Reading the interface of an antibody Fv designed against a Corynebacterium TIR domain protein

The target is a TIR domain-containing protein from Corynebacterium sp., possibly just one domain of it. The site is mostly helical and mixes charged side chains with histidines, a tryptophan and exposed backbone.

Target sequence: MTTTAYYSFHHKNDDHRVRLVHEIDTVTGQPLLEKQEWDRVKAGGNRAVKEWVDEKMSASDVVIVLVGGESAGRHWVGHEIEQAWEDGIPLLGVRIHGLAGAEGEVGEEGEDPFGRVDGVHGVPLFDPTQRDEHGEIDSAATLATLRERLPEWAGQGVIGA

Starting Fv: VH: QVQLVQSGAEVKKPGASVKVSCKASGYTFRSDLIHWVRQAPGQGLEWMGEISLSIGYENYNEKFKSRVTMTRDTSTSTVYMELSSLRSEDTAVYYCARDILSTNKYLWGQGTTVTVSS VL: DIQMTQSPSSLSASVGDRVTITCRASQGIGGLLAWYQQKPGKAPKLLIYSASSLSTGVPSRFSGSGSGTDFTFTISSLQPEDIATYYCQQYYGDQLTFGQGTKLEIK

A model of the two together, with the target as the first chain:
Amino acid sequence: MTTTAYYSFHHKNDDHRVRLVHEIDTVTGQPLLEKQEWDRVKAGGNRAVKEWVDEKMSASDVVIVLVGGESAGRHWVGHEIEQAWEDGIPLLGVRIHGLAGAEGEVGEEGEDPFGRVDGVHGVPLFDPTQRDEHGEIDSAATLATLRERLPEWAGQGVIGA
Amino acid sequence: QVQLVQSGAEVKKPGASVKVSCKASGYTFRSDLIHWVRQAPGQGLEWMGEISLSIGYENYNEKFKSRVTMTRDTSTSTVYMELSSLRSEDTAVYYCARDILSTNKYLWGQGTTVTVSS
Amino acid sequence: DIQMTQSPSSLSASVGDRVTITCRASQGIGGLLAWYQQKPGKAPKLLIYSASSLSTGVPSRFSGSGSGTDFTFTISSLQPEDIATYYCQQYYGDQLTFGQGTKLEIK
Repeated sequence: MTTTAYYSFHHKNDDHRVRLVHEIDTVTGQPLLEKQEWDRVKAGGNRAVKEWVDEKMSASDVVIVLVGGESAGRHWVGHEIEQAWEDGIPLLGVRIHGLAGAEGEVGEEGEDPFGRVDGVHGVPLFDPTQRDEHGEIDSAATLATLRERLPEWAGQGVIGA
Repeated sequence: QVQLVQSGAEVKKPGASVKVSCKASGYTFRSDLIHWVRQAPGQGLEWMGEISLSIGYENYNEKFKSRVTMTRDTSTSTVYMELSSLRSEDTAVYYCARDILSTNKYLWGQGTTVTVSS
Repeated sequence: DIQMTQSPSSLSASVGDRVTITCRASQGIGGLLAWYQQKPGKAPKLLIYSASSLSTGVPSRFSGSGSGTDFTFTISSLQPEDIATYYCQQYYGDQLTFGQGTKLEIK
């Protein structure tokens, strides 16, 4: 019934925003690791990280890249894009810079990460960002839009050719 | 059998640039990382940066960021490291090392000696 | 930038001796620490990753321990072929850094 997603994101920069997305219960994300837990996986070397990623991605209906200000060009984000593309897992992006960070701050709109990975093209990048009447980002409205639209967008992933 | 093959030794003058190649023979491209590490005569190892073969990821040591450029050619499985504005202290052996993401093993190139002299 | 400080910078030991090398990180790195061996004229060789895990094919006389900021590398019984320079290297941050190296010689 509920779509399962593997969320690809920048652990250090976007942690709080990603937790807001993960709380949206119409799409089931992979278990989120706390920083210390992620550091323990990393200590097992790149093989341990890759094994964890591959297991979670293979169990998911779709890979959703959660795009913050610094997501493009991150190694594990790029690897997750490449792996989804090569393995024929539906792939899409969702911008999250409009969601409130830990201090309530909005982020910067980041580069499209799919252009960084050789051979990847045509991947939709959805943007729930809402602005108020003064042109300022409205994080509450952004989250409400994301909550409403995410299950629909999760069905629109593109498979690699 | 499996190894990275680097380009040959270079002799350069101060102010010139050098471009060292590192070819990954016998393997299909993935998001593996290629590191560049140099070692001046009698000195320790110095990490210069890393580049992915197939994804748009580069990360440079801040010390070299203004002088180093790493590029890749996916069709030939080759990465390049270019160091500009050479000085005598850039005389070193330059190694590439492949971090194969499915393992915890590194494959090292044979090293490329770069000599910078007047 | 995470600095790695090795101690000692050089040492001499006899065959059969227990050899210990230490490495200190300028901030906590958990267990994200590797040890490399480099023989003259050769590329470095990974011996230990994750502070204590032996790489495939590495003799059991090599071991590593530690967490946080303080790490130890041990050769339980020194062999003639262990003449080399040893480096620690952190991979906790995006800026990979090596220790200065420890040159090991046989008396």

HC and LC mark the binder's heavy and light chains, numbered sequentially along each sequence rather than by an antibody scheme. Broadly, the LC faces target Lys35 to Gly44, while the HC covers target Asn46, Arg47, Arg74 to Glu82, and Arg116 to Asp118. All structures and binding effects here come from a prediction model, not from laboratory measurement. Each candidate is made from, and compared with, the best design so far, called the reference.

Candidate 1 changes LC Tyr49 to Asp, at a framework position where the ring rests on target Gly44. Predicted affinity falls sharply, and no reliable bound arrangement emerges. Glycine leaves its backbone open to a flat ring, so a short, charged side chain is probably a poor cover for it.

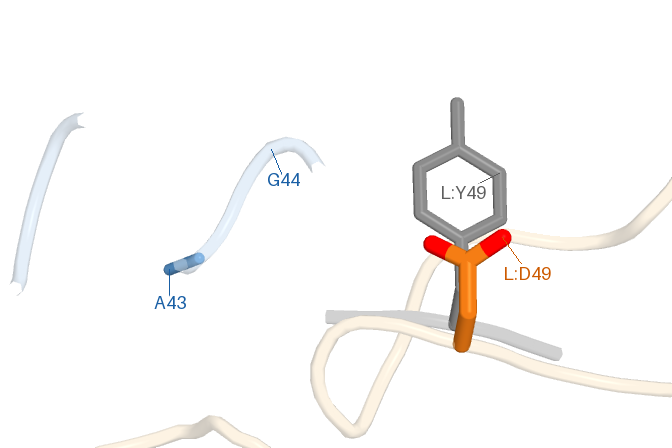
LC Tyr49 to Asp, with the old side chain in gray, the new one in orange, and target Ala43 and Gly44 in blue. Dashes in these pictures mark polar contacts in a single prediction; some don't hold up in repeat predictions, and the text doesn't count them.

Candidate 2 takes HC Tyr57 to Phe in CDR-H2, where the tyrosine lies against target Arg74 and His75. The result is a fall in predicted affinity. Phe keeps both contacts and adds target Gly73, though HC Leu101 comes away from His75. The hydroxyl seems useful, but it has no evident hydrogen-bond partner to explain why.

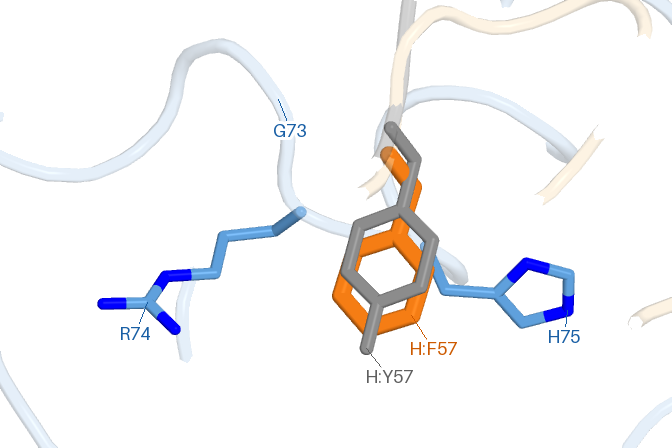
HC Tyr57 to Phe beside target Gly73, Arg74 and His75.

Candidate 3 substitutes LC Tyr92 to Phe. This CDR-L3 tyrosine hydrogen-bonds to target Lys35. Predicted affinity falls steeply, and the Fv can no longer be placed with confidence. Since only the hydroxyl is removed, its bond to the lysine likely helps anchor this edge of the interface.

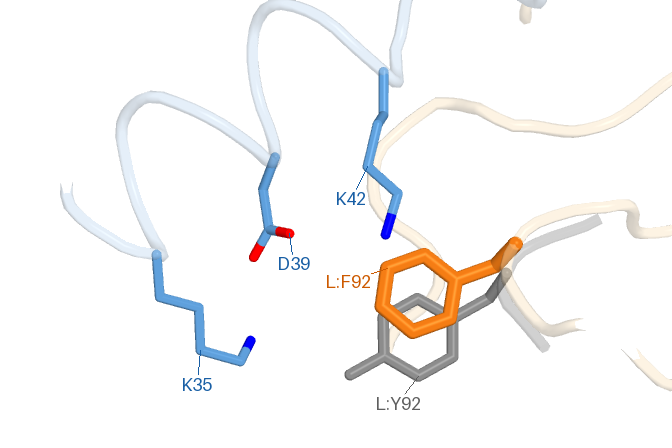
LC Tyr92 to Phe near target Lys35, Asp39 and Lys42.

Candidate 4 is HC Ser31 to Ala in CDR-H1. The serine touches target His79 and hydrogen-bonds to it and to Glu82, while its backbone bonds to target His75 and Glu82. There is a large fall in predicted affinity, with no dependable pose. Alanine cannot make side-chain hydrogen bonds, which this polar patch appears to need.

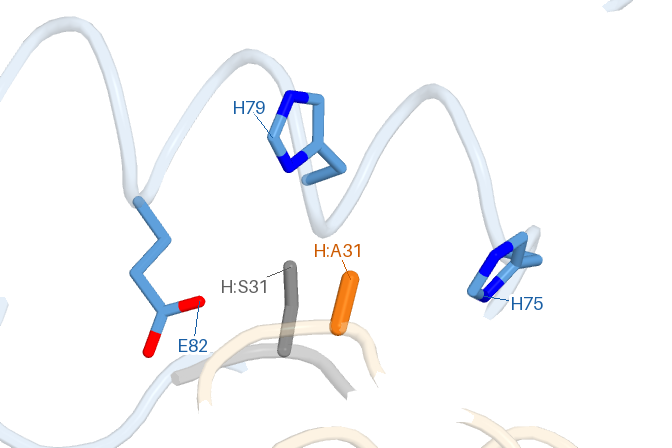
HC Ser31 to Ala with target His75, His79 and Glu82.

Candidate 5 changes LC Gly30 to Ala, at a CDR-L1 position with no consistent target contact. Predicted affinity rises, and this becomes the reference. The alanine touches target Asp39, while HC Leu101 loses its contact with target His75. The added methyl plausibly fills a small gap, and it may also make the loop less flexible.

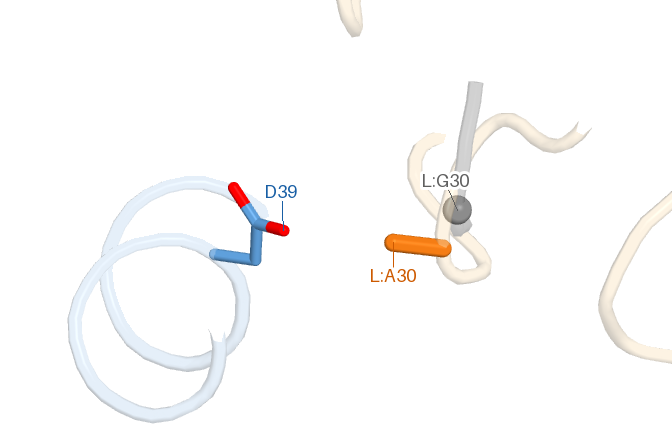
LC Gly30 to Ala next to target Asp39.

Candidate 6 takes HC Leu101 to Tyr in CDR-H3, where the leucine nestles against target Asn46, Lys50 and Trp76. Predicted affinity falls a long way. Tyrosine retains only the Asn46 contact, and HC Asn104 loses its hydrogen bond to the backbone of target Gly44. In this version of the loop, the longer, rigid side chain apparently cannot use the leucine's seat.

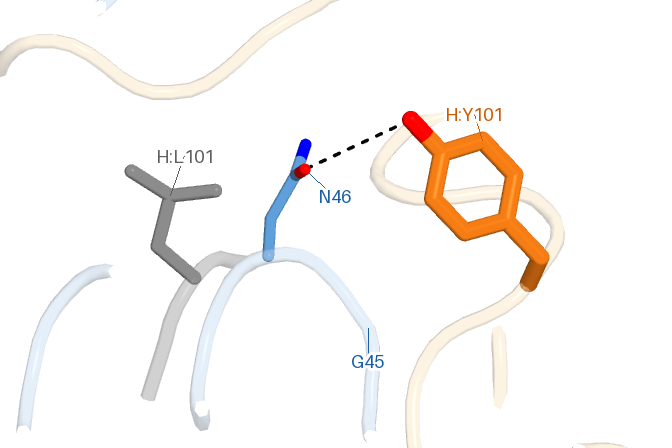
HC Leu101 to Tyr near target Gly45 and Asn46, with the old binder overlaid on the new pose.

Candidate 7 substitutes HC Leu33 to His, at a CDR-H1 position that leans on target His75. Predicted affinity falls heavily, leaving no trustworthy model of the complex. A nonpolar surface probably suits the target's imidazole here better than a second polar ring with hydrogen-bonding needs of its own.

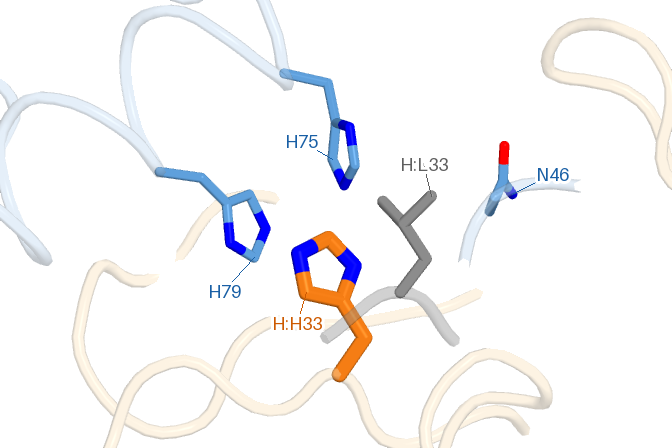
HC Leu33 to His among target Asn46, His75 and His79.

Candidate 8 is HC Tyr57 to Phe, now in the presence of LC Ala30. The tyrosine still lies against target Arg74 and His75. Again predicted affinity falls. Phe preserves both contacts, so they offer no explanation, but the preference for the hydroxyl holds in two backgrounds.

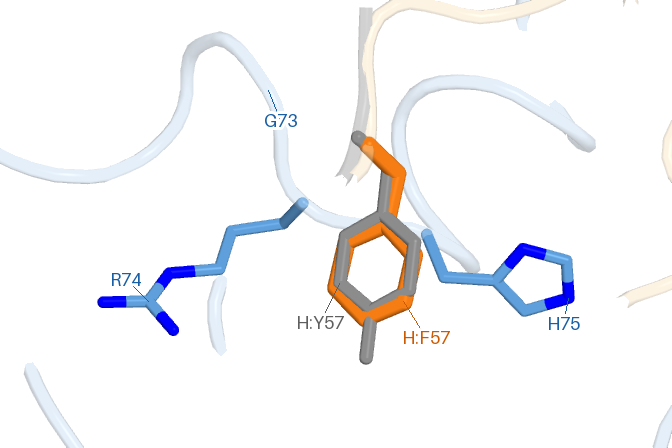
HC Tyr57 to Phe with target Gly73, Arg74 and His75.

Candidate 9 combines HC Ser31 to Ala, HC Gly56 to Leu and LC Tyr92 to Phe. The serine hydrogen-bonds to target His79 and Glu82, the glycine backbone to target Arg116, and the tyrosine to target Lys35. Predicted affinity falls far below the reference, and the pose is uncertain. Each hydroxyl removal is already very costly alone, so this says little about leucine at HC position 56.

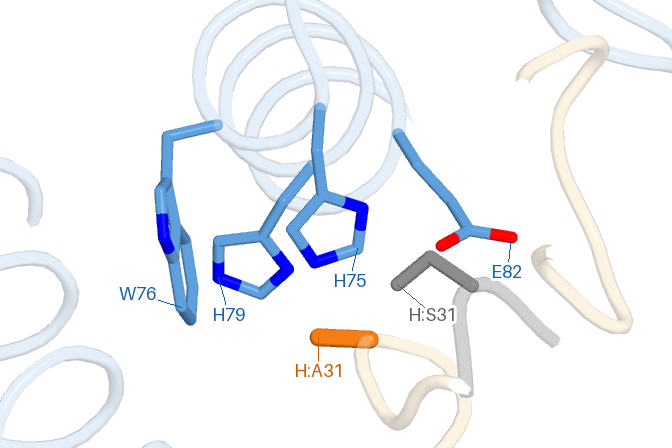
HC Ser31 to Ala facing target His75, Trp76, His79 and Glu82.

Candidate 10 changes LC Tyr49 to His, exchanging the ring over target Gly44. Predicted affinity falls. Histidine only grazes target Ala43. Farther away, HC Ser31 loses its bonds to target Glu82 and HC Ser54 its backbone bond to target Asp118, although HC Arg30 gains a salt bridge to Glu82 and Ser31 a backbone bond to target His75. Together with the Asp result, this suggests that covering Gly44 takes a larger ring.

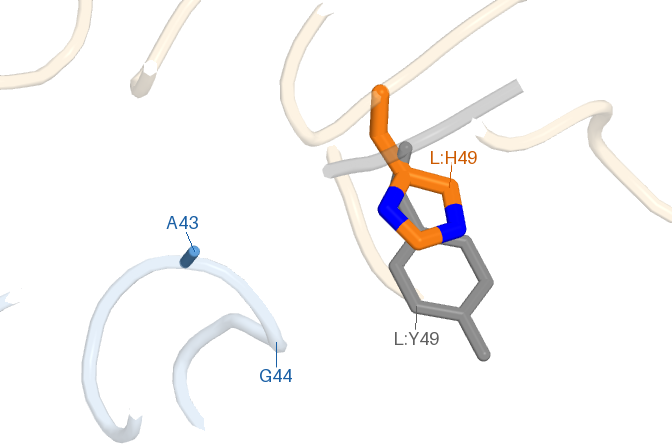
LC Tyr49 to His beside target Ala43 and Gly44.

Candidate 11 brings together HC Ile55 to Phe, HC Asn104 to Trp and LC Leu32 to Ile. Beforehand, Ile55 touches target His75, Gly78 and Val117, Asn104 bonds to the backbone of target Gly44 and Arg47, and Leu32 touches target Lys42 and Ala43. Predicted affinity is essentially unchanged, and the reference stays.

HC Phe55 adds target His79, and LC Ile32 adds target Asp39. HC Trp104 keeps the Gly44 bond and covers target Gly44 and Gly45, but gives up Arg47. Elsewhere some polar contacts form, while HC Ser31, Ser54 and Gly56 lose backbone hydrogen bonds. Gains and losses may cancel, so more packing need not mean higher predicted affinity.

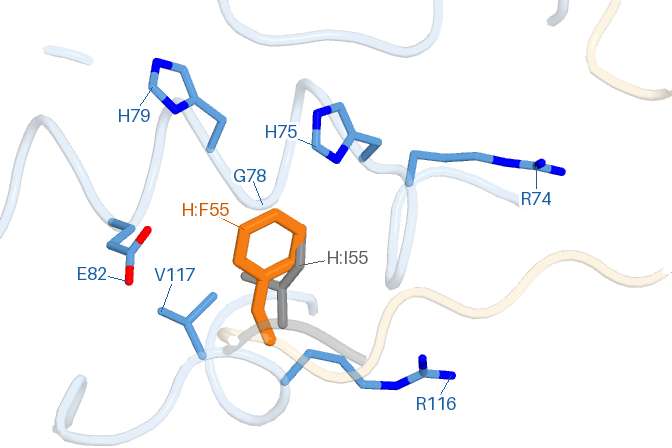
HC Ile55 to Phe amid target His75, Gly78, His79 and Val117.

Candidate 12 takes HC Gly56 to Ile in CDR-H2, where the glycine backbone hydrogen-bonds to target Arg116. Predicted affinity rises, and the substitution is carried forward. Isoleucine keeps those bonds and also lies against the arginine, whose long side chain offers some nonpolar surface. That added packing is the likely benefit. The starting design's salt bridge from LC Asp94 to target Arg74 also reappears, while HC Ser54 loses its backbone bond to target Asp118.

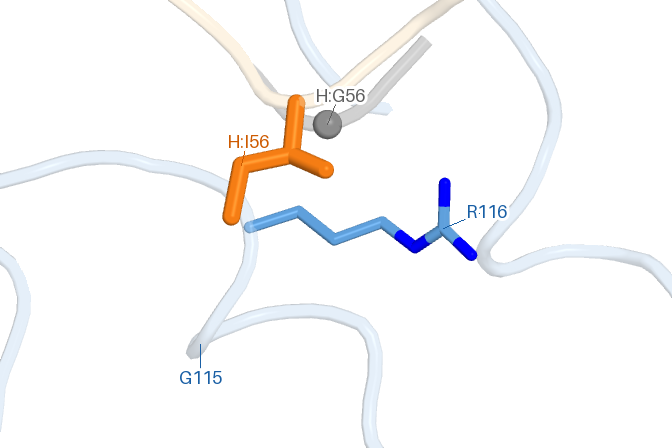
HC Gly56 to Ile alongside target Gly115 and Arg116.

Candidate 13 combines HC Ile100 to Asp, HC Leu101 to Tyr and LC Leu33 to Val. Of the old residues, only Leu101 consistently meets the target, at Asn46, Lys50 and Trp76. Predicted affinity rises, so all three enter the reference.

The Fv shifts on the target. HC Asp100 forms a salt bridge with target Arg47, HC Tyr101 covers target Gly44 and Gly45, and LC Val33 makes no lasting contact. HC Phe29 takes over the leucine's former partners, while HC Ser31 loses a hydrogen bond to target Glu82. This rearrangement may explain why Tyr101, so costly alone, is accommodated here, but no single substitution can be given the credit.

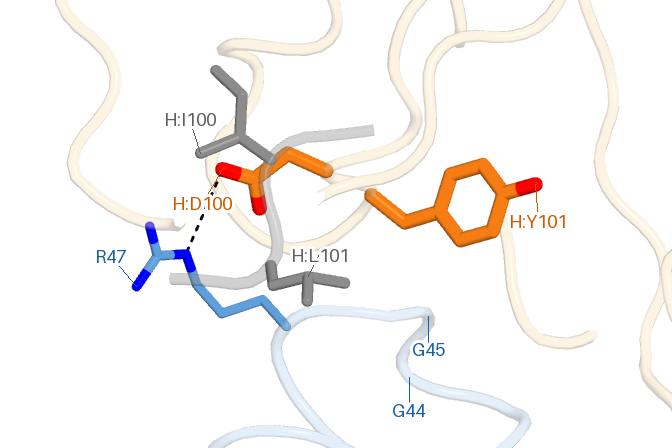
HC Leu101 to Tyr and HC Ile100 to Asp near target Gly44, Gly45 and Arg47, with the old binder overlaid on the new pose.

Candidate 14 substitutes HC Tyr57 to Thr, where the ring now rests on target Gly73 and His75. The fall in predicted affinity is large. Threonine merely brushes target Gly73 and Arg116. HC Phe29 also leaves target Asn46 and Trp76, and HC Arg30 loses its salt bridge to target Glu82. Given the milder cost of Phe earlier, both ring and hydroxyl seem to contribute.

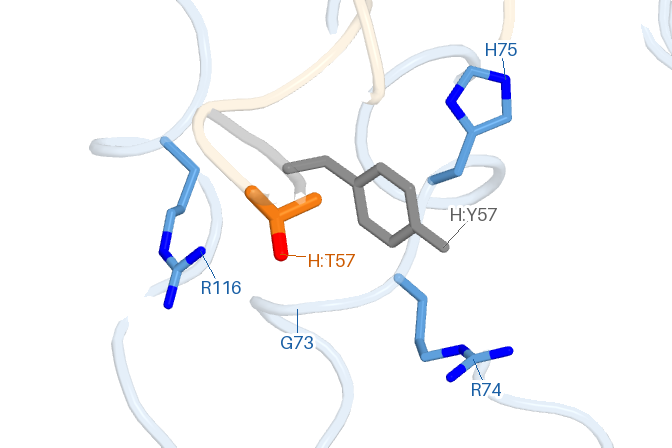
HC Tyr57 to Thr with target Gly73, Arg74, His75 and Arg116.

Candidate 15 carries HC Ile56 to Trp, HC Tyr101 to Phe and LC Tyr49 to Phe. The isoleucine engages target Arg116, and both tyrosines touch target Gly44, with Tyr101 also on Gly45. Predicted affinity falls. HC Trp56 keeps Arg116 and adds packing and a hydrogen bond with target Asp118, and LC Phe49 stays on Gly44. HC Phe101 moves to target Asn46, Lys50, His75 and Trp76, where it might compete with HC Phe29, but the effects cannot be separated.

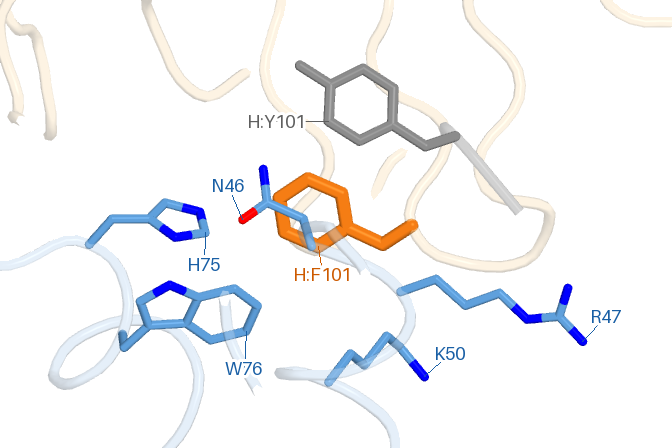
HC Tyr101 to Phe near target Asn46, Lys50, His75 and Trp76, with the old binder overlaid on the new pose.

Candidate 16 changes HC Phe29 to Leu. This CDR-H1 ring sits among target Asn46, Lys50, Trp76 and His79. Predicted affinity falls with the swap. Leucine finds no stable contact, although HC Ser31 regains its bond to target Glu82. In this pose, reaching the patch probably requires the larger aromatic side chain.

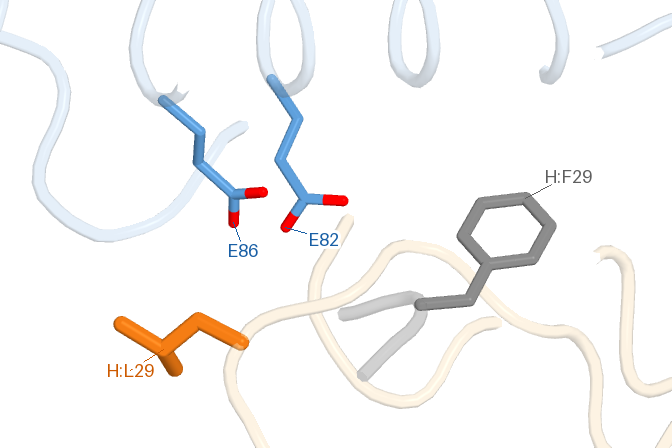
HC Phe29 to Leu with target Glu82 and Glu86, the old binder overlaid on the new pose.

Candidate 17 takes LC Tyr91 to Val in CDR-L3, where the tyrosine touches target Ala43 and hydrogen-bonds to its backbone. Here predicted affinity falls. Valine has no persistent contact, and the Fv repositions. HC Phe29 trades target Asn46 and Trp76 for Gln83, and HC Arg30 gains a salt bridge to target Asp118. Valine is presumably too short to hold the LC against Ala43, and it has no hydroxyl to offer.

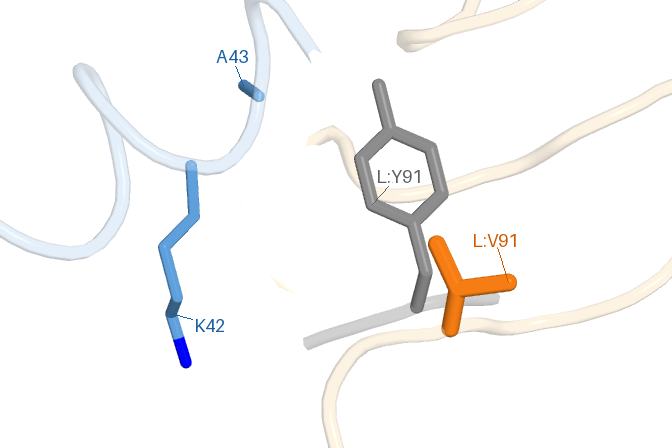
LC Tyr91 to Val beside target Lys42 and Ala43.

The best design overall is candidate 13, which carries LC Gly30 to Ala, LC Leu33 to Val, HC Gly56 to Ile, HC Ile100 to Asp and HC Leu101 to Tyr. Its predicted affinity is far above that of the start, and its interface is modelled with confidence.

Final Fv: VH: QVQLVQSGAEVKKPGASVKVSCKASGYTFRSDLIHWVRQAPGQGLEWMGEISLSIIYENYNEKFKSRVTMTRDTSTSTVYMELSSLRSEDTAVYYCARDDYSTNKYLWGQGTTVTVSS VL: DIQMTQSPSSLSASVGDRVTITCRASQGIAGLVAWYQQKPGKAPKLLIYSASSLSTGVPSRFSGSGSGTDFTFTISSLQPEDIATYYCQQYYGDQLTFGQGTKLEIK

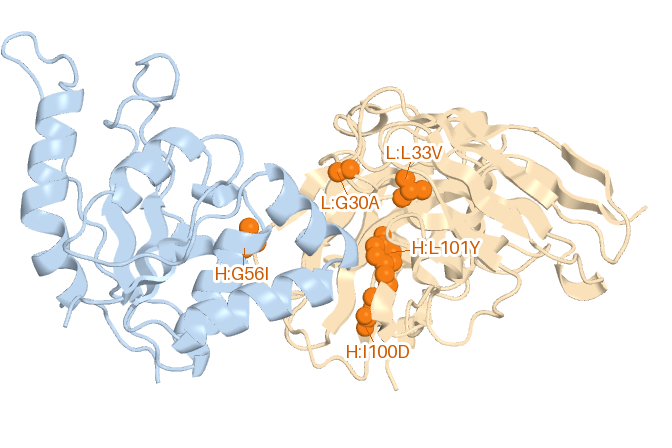
The whole final complex, with the target in pale blue, the binder in pale orange, and side chains that differ from the start as orange spheres.

Along target Lys35 to Gly44, the predictions favor tyrosines: LC Tyr92 bonding to Lys35, LC Tyr91 bonding to the Ala43 backbone, and LC Tyr49 covering Gly44. Around target His75 and His79, they favor a small hydroxyl at HC Ser31, a nonpolar side chain at HC Leu33 and a complete tyrosine at HC Tyr57. They also reward nonpolar side chains in place of glycine, with LC Ala30 against target Asp39 and HC Ile56 against target Arg116.

In CDR-H3, the favored arrangement comes as a set, tested together with LC Val33. Acidic HC Asp100 meets target Arg47 and HC Tyr101 covers target Gly44 and Gly45, while aromatic HC Phe29 from CDR-H1 occupies the patch around target Trp76. The predictions argue against removing interface hydroxyls, shrinking the contacting rings, putting histidine at HC position 33, or introducing HC Tyr101 on its own.